Shaping a minibinder against a ChrR-like cupin

The starting design is an 80-residue minibinder that lays its second helix along a target loop and tucks its C-terminal tail among the target's strands. That target is a ChrR-like cupin domain-containing protein from Pseudomonadota. All structures and binding effects here are computed predictions rather than measurements.

Target sequence: MVALTALLALPSSAGDGSAPEGFVEVPAHAVQWRPHPAVKGAEYAILLGRPDEAQPLVVRIKFPPRARVPPHTHLDARSYTVLAGQWQLGFGREFDTTRLITYEAGSFYRLPAGTPHFQMSGDAGAIIQIESMGPTGTRFFEQ

Starting binder: MKFNKNMTKKEIIELAIELLEEKDYEALGVELIEEQRKNFIEYLEEAKKEIEESDEEDEDLEDYGIYPKDGGTLKLPPFF

Predicted complex (target, then binder):
Amino acid sequence: MVALTALLALPSSAGDGSAPEGFVEVPAHAVQWRPHPAVKGAEYAILLGRPDEAQPLVVRIKFPPRARVPPHTHLDARSYTVLAGQWQLGFGREFDTTRLITYEAGSFYRLPAGTPHFQMSGDAGAIIQIESMGPTGTRFFEQ
Amino acid sequence: MKFNKNMTKKEIIELAIELLEEKDYEALGVELIEEQRKNFIEYLEEAKKEIEESDEEDEDLEDYGIYPKDGGTLKLPPFF
């Protein structure tokens, strides 16, 4: 008989100076950017979680200048933080630059699940962080 | 054709390409516009060539934007 609860070695608390179990860090220089397979010139990095799992998900996306994201919806509600450049958001099922709202670095917004929207990066591109509870889903509208 | 745990990384990439070509978005967990779909297929074809020309067996499928779910569908990277 094996007592697999030998994991009775509880993690040490942060009070002794060591990182607690479950601590996750990604220093800025350690972000692992990967090419985005569907959007030329964009890169992404997953900092926490996986898109297919029901757990917290933290993703960063780096956009080239003036990248357009056509109208779409998400299965999951999402929080967005603009980390660099400018990020633009519009609502609806048809892309329309006259309805884009521009967000500077430091801006935050949260989209409810199922909200039709479209986006565009600014002249210097953008870096955004997206946070949600997975699993994720995205559906673009046919143009 | 569904993902199973006995497939090689190359076979899983080939399945992902097939699903994209067939527009089987339910199996992929995402619906793409034509430009995105074509870009993804092109990307995966290049990844398949890279794997065929290398002896690397330790490449994570996540490096190519594929997140297989045990006994089920494939997932694509989270977006926008």

The binder's helix meets the target at Pro37, Ala38 and Lys40, while its tail, Pro77 to Phe80, reaches a largely hydrophobic pocket. Each mutant is compared with its parent, the best design so far.

What happens when binder Ile33, a loop residue touching target Pro70 and Phe140, changes to Pro? The mutant ranks higher and becomes the parent. Proline touches only Phe140, and elsewhere binder Gly65 gains a backbone hydrogen bond to target Tyr44. The ring may help by stiffening the loop.

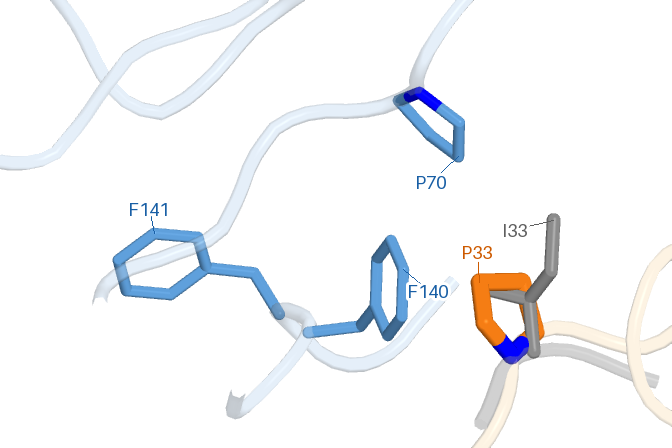
Binder Ile33 to Pro near target Pro70, Phe140 and Phe141, with the old side chain gray, the new one orange and target residues blue. In every panel, a dashed line is a polar contact in that particular model; the text follows the consensus of the predictions, so the two can differ.

Binder Tyr43, on the second helix, rests against target Pro35 and Pro37, so how does Tyr43 to Phe fare? It scores below the parent. The ring still meets both prolines, but binder Gly65 loses its bond to target Tyr44, suggesting that the hydroxyl matters indirectly.

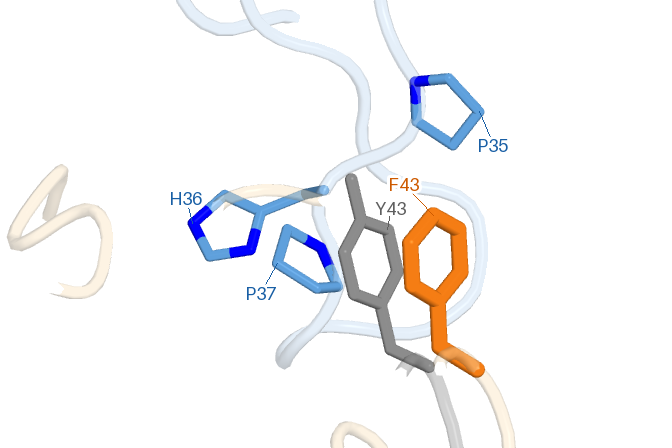
Binder Tyr43 to Phe, with target Pro35, His36 and Pro37.

What does Pro78 to Val do in the binder's tail, where proline contacts target Leu57, Val59 and Thr136? Predicted binding is essentially unchanged, and the parent stays. Valine only grazes target His36, Ala38 and Thr138, but new contacts from its neighbours may compensate.

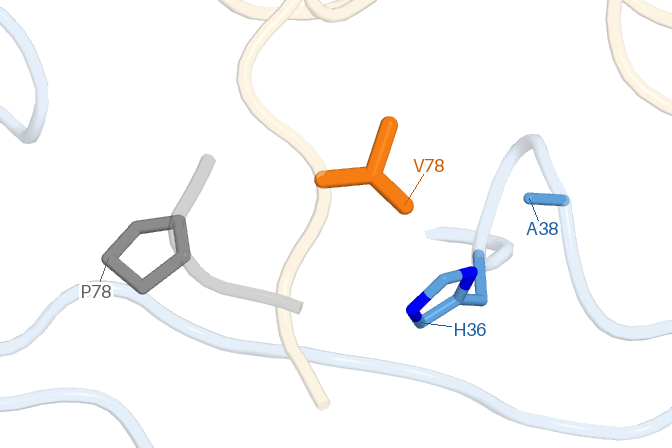
Binder Pro78 to Val near target His36 and Ala38, with the old binder overlaid on the new pose.

On the binder's second strand, Lys75 touches target Asp52 and hydrogen bonds to the backbone of target Thr136. What follows from Lys75 to Tyr? Predicted affinity decreases. Tyrosine adds contact with target Pro51 and further hydrogen bonds to Thr136 and Gly137, yet these may not repay the loss of a positive charge beside Asp52.

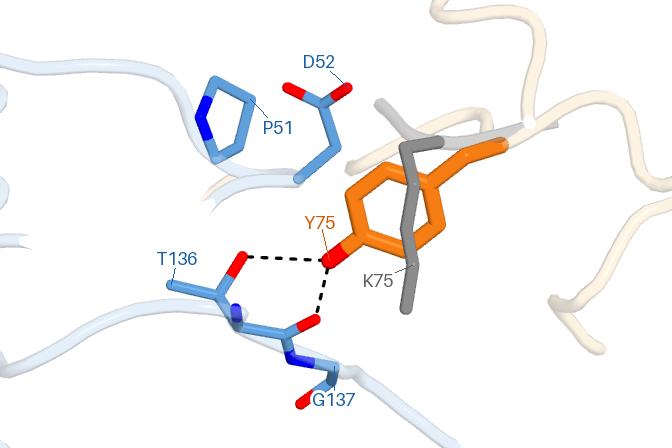
Binder Lys75 to Tyr, with target Pro51, Asp52, Thr136 and Gly137.

Asn39 on the binder's helix touches target Ala38 and Lys40 and hydrogen bonds to the Ala38 backbone. How does Asn39 to Asp compare? It ranks far worse. No reliable bound arrangement emerges, so its contacts are unknown. One possibility is that the site needs the amide's hydrogen bond donor, which aspartate lacks.

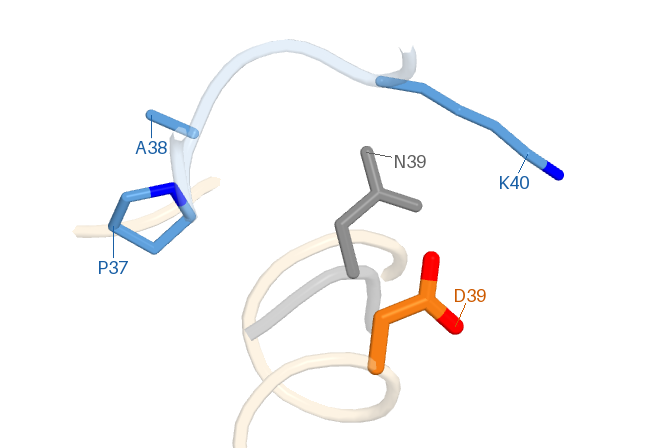
Binder Asn39 to Asp, with target Pro37, Ala38 and Lys40.

The binder's last residue, Phe80, sits among target Val39, Phe63, Val69, His72 and Phe140, its backbone hydrogen bonded to target His74, Tyr80 and Gln119. What comes of Phe80 to Pro? Predicted binding is greatly improved, and the mutation is carried forward. Proline keeps those bonds and nestles against target Ile61, Phe63, Val69, Trp87 and Gln119, while binder Pro77 and Pro78 gain backbone hydrogen bonds to target His36. A compact, rigid ring probably seats the whole tail better.

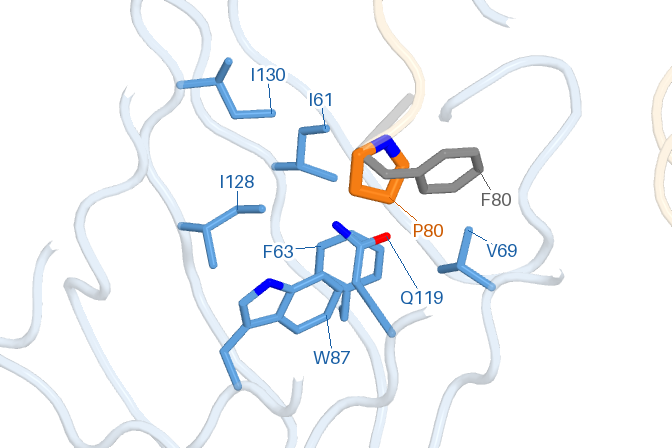
Binder Phe80 to Pro, with target Ile61, Phe63, Val69, Trp87 and Gln119.

Next door, binder Phe79 contacts target His36, Ala38, Val39, Thr138 and Phe140. Does Phe79 to His make a difference? The mutant ranks about level with the parent and is not kept. Histidine retains Thr138, Phe140 and a backbone bond to target Arg78 but loses the rest. New contacts from binder Leu32 and Asp63 may offset this.

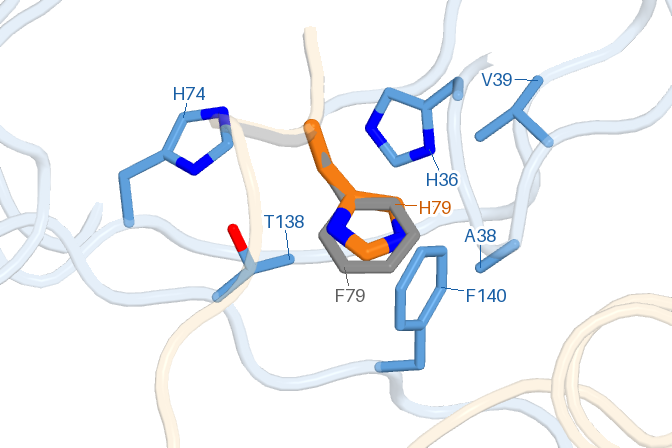
Binder Phe79 to His, with target His36, Ala38, Val39, Thr138 and Phe140.

What about Glu31 to Val, at a binder loop position that only brushes target Phe140? This mutant ranks lower. Valine leans on target Arg139, while binder Leu76 leaves target Pro37. An acidic side chain may suit the arginine's surroundings better, even without a salt bridge in this parent.

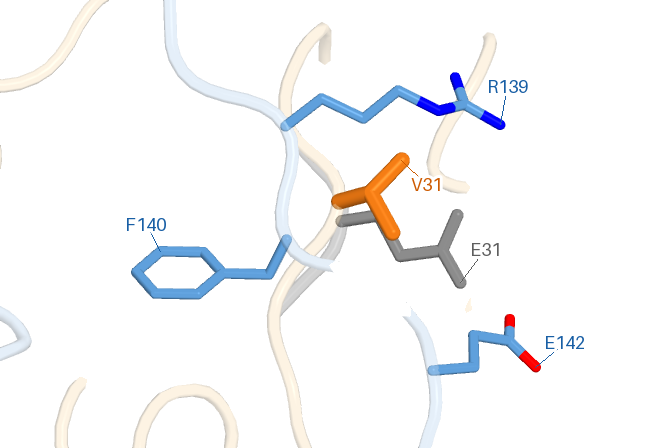
Binder Glu31 to Val, with target Arg139, Phe140 and Glu142.

Phe40 on the binder's helix lies against target Pro37. What does adding a hydroxyl, Phe40 to Tyr, bring? Predicted affinity decreases sharply. Tyrosine keeps the contact and adds a backbone hydrogen bond to Pro37, but binder Gly65, Tyr67 and Leu76 each lose an interaction. Accommodating the hydroxyl may shift the binder.

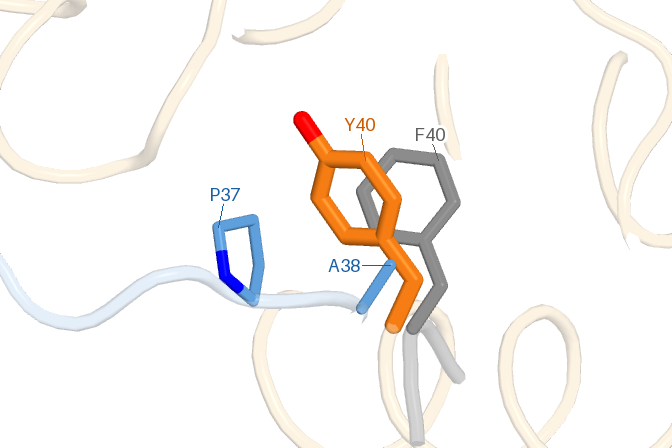
Binder Phe40 to Tyr, with target Pro37 and Ala38.

With proline now ending the tail, binder Tyr43 touches only target Pro37. How does Tyr43 to Phe do here? Predicted binding is reduced. Phenylalanine reaches target Pro35 as well, but the backbone bonds from binder Gly65 to target Tyr44 and from binder Pro77 to target His36 disappear, again hinting at an indirect cost.

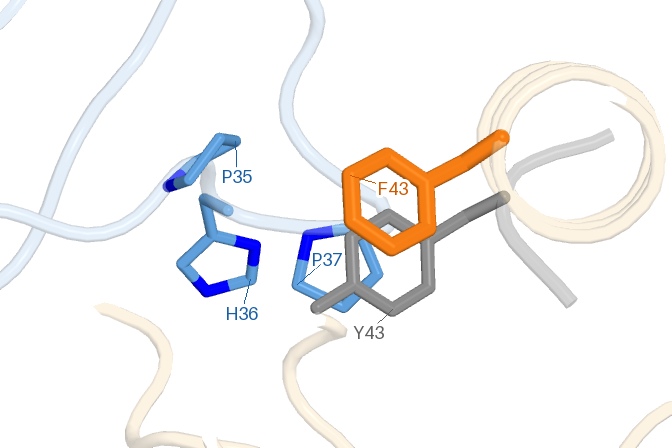
Binder Tyr43 to Phe beside target Pro35, His36 and Pro37.

In the tail, binder Pro77 meets target Pro37 and Tyr44, and its backbone bonds to target His36. Where does Pro77 to Phe rank? It scores far below the parent. The larger ring adds contact with target His36 and Ile46, but the hydrogen bond goes and binder Pro78 leaves target Val59. Extra bulk and a freer backbone probably unseat the tail.

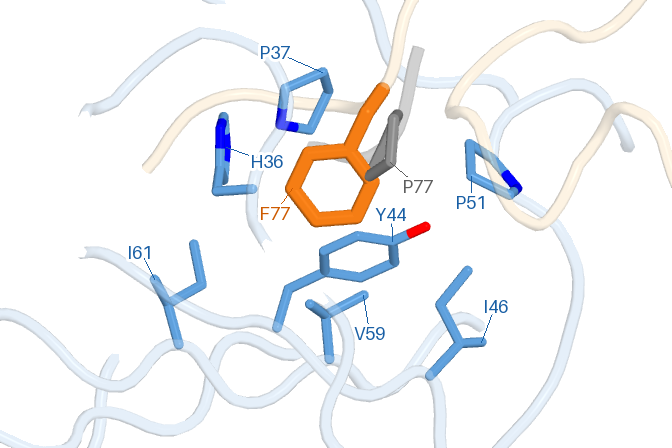
Binder Pro77 to Phe, with target His36, Pro37, Tyr44 and Ile46.

Gln36 on the binder's helix faces target Ala38 and Pro70. What is the effect of Gln36 to Met? Predicted affinity increases, making this the new parent. Methionine holds both contacts and also reaches target Phe140. A flexible, nonpolar side chain likely matches this hydrophobic patch better than an amide.

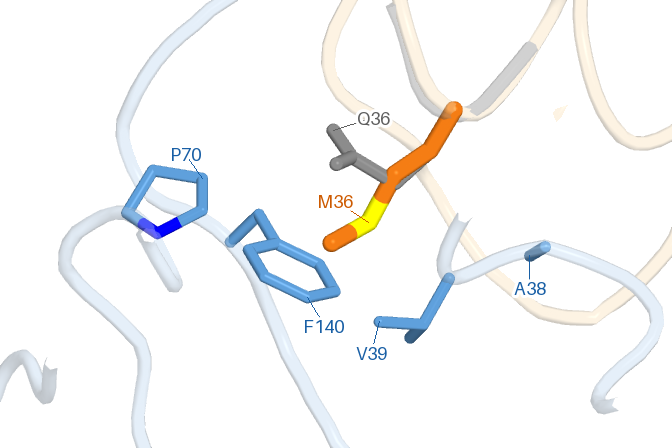
Binder Gln36 to Met, with target Ala38, Val39, Pro70 and Phe140.

Binder Phe79 still spans target His36, Ala38, Val39, Thr138 and Phe140. How does this parent take Phe79 to His? The mutant ranks far lower. Histidine again gives up His36, Ala38 and Val39, but now nothing is gained elsewhere, and binder Asn39 loses its packing against target Ala38. That may explain why a once neutral mutation becomes costly.

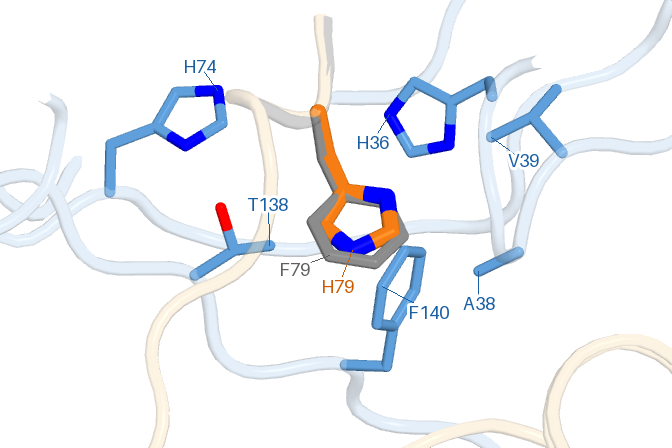
Binder Phe79 to His among target His36, Ala38, Val39, Thr138 and Phe140.

What of Leu32 to Phe, where the binder's loop only skims target Phe140? It ranks worse than the parent. The new ring settles on target Ala38, while binder Asn39 loses its contact and hydrogen bond there. The two side chains appear to compete for one spot.

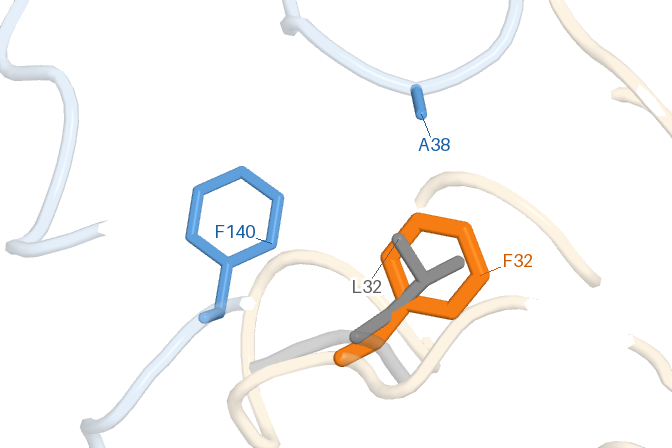
Binder Leu32 to Phe, with target Ala38 and Phe140.

Gly65, in another binder loop, bonds through its backbone to target Tyr44. What does Gly65 to Ile change? Predicted binding is reduced. Isoleucine finds no lasting contact, and the salt bridge from binder Glu62 to target Arg50 is lost. A branched residue may be unable to adopt the shape that glycine allows.

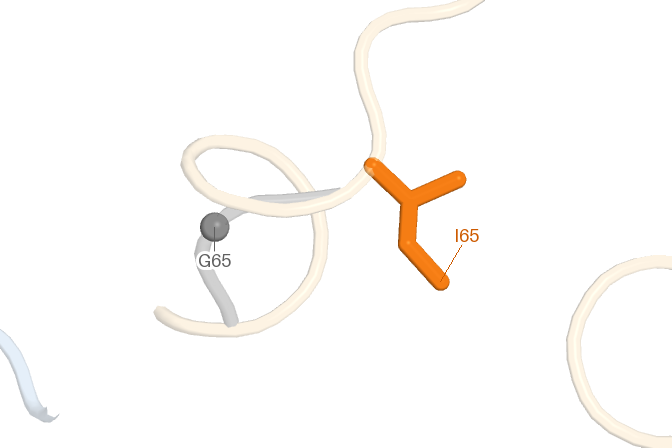
Binder Gly65 to Ile, with the old binder overlaid on the new pose and no target residue near enough to draw.

Binder Glu31 still makes only glancing contact with target Phe140. How does Glu31 to Val fare alongside binder Met36? It scores below the parent. Valine touches target Arg139 and forms a backbone bond with Phe140, but binder Gly65 and Pro77 lose their backbone bonds to the target, apparently a poor exchange.

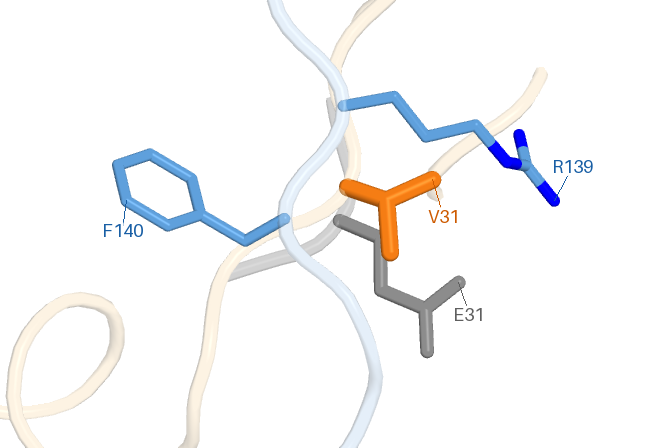
Binder Glu31 to Val beside target Arg139 and Phe140.

And Tyr43 to Phe in this parent, where the binder's tyrosine rests on target Pro37? Predicted affinity decreases steeply. Phenylalanine contacts target Pro35 and Pro37, and the bond from binder Gly65 to target Tyr44 vanishes once more. The local contacts do not explain the size of the penalty.

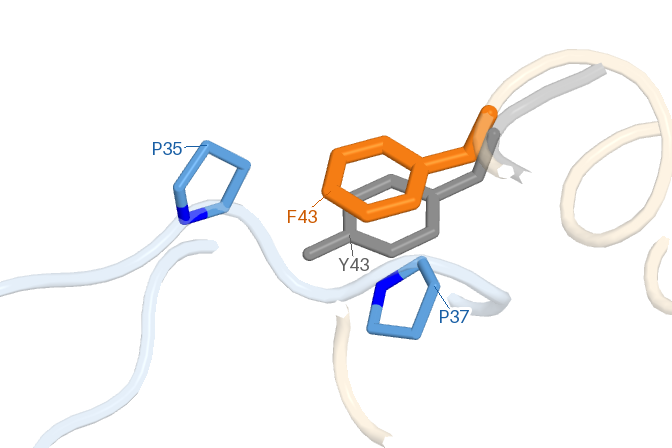
Binder Tyr43 to Phe, with target Pro35 and Pro37.

Binder Phe40 also still lies on target Pro37, so what does Phe40 to Tyr do now? The mutant ranks far worse. Tyrosine stays on Pro37, but binder Asn39 lets go of target Ala38 and binder Gly65 of target Tyr44. The hydroxyl again seems to disturb the wider fit.

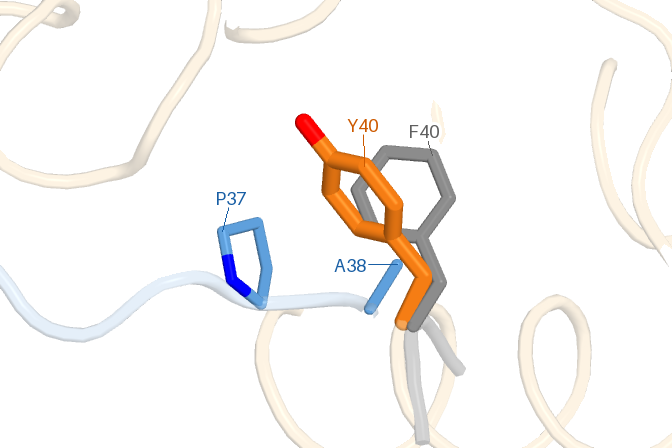
Binder Phe40 to Tyr beside target Pro37 and Ala38.

What happens with Pro33 to Tyr, in the binder loop that touches target Phe140? Predicted binding is greatly reduced. Tyrosine extends to target Pro70 and Gln143 as well, but binder Asn39 and Gly65 lose their hydrogen bonds. Isoleucine and tyrosine both touch more of the target here than proline yet rank lower, so loop shape probably matters more than reach.

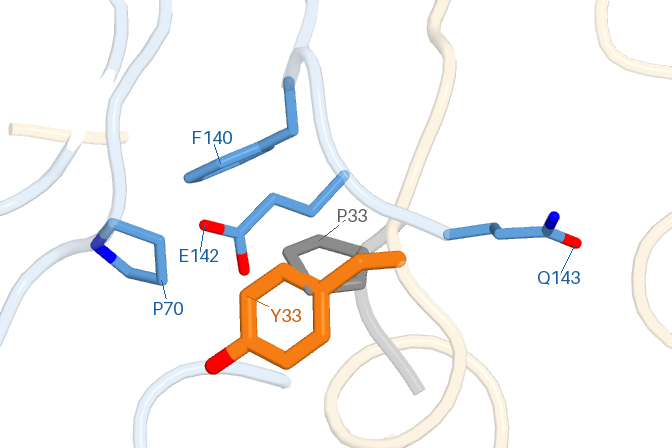
Binder Pro33 to Tyr, with target Pro70, Phe140, Glu142 and Gln143.

The best design overall combines Ile33 to Pro, Gln36 to Met and Phe80 to Pro. It ranks far higher than the start, and its interface is predicted with confidence.

Final binder: MKFNKNMTKKEIIELAIELLEEKDYEALGVELPEEMRKNFIEYLEEAKKEIEESDEEDEDLEDYGIYPKDGGTLKLPPFP

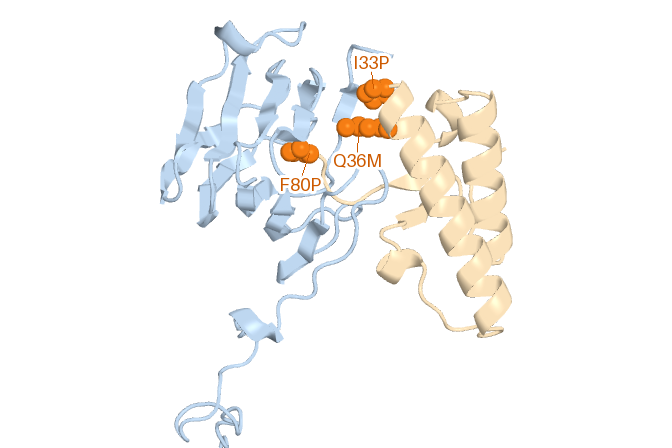
The final complex, with the target pale blue, the binder pale orange and side chains that differ from the start as orange spheres.

Against this target, the predictions favor a binder tail with compact Pro80 in the pocket, Pro77 beside the target's loop and hydrophobic Phe79 between them, with the backbone hydrogen bonded to target His36, His74, Arg78, Tyr80 and Gln119. Binder position 78 tolerates valine in the one parent tested. On the binder's helix they favor nonpolar Met36, the amide of Asn39, Phe40 without a hydroxyl and Tyr43 with one. Elsewhere in the binder they prefer rigid Pro33, small Gly65 and charged Glu31 and Lys75. They disfavor a negative charge at binder position 39 and aromatic replacements at 32, 33, 75 and 77, which gain local contacts while others across the interface are lost.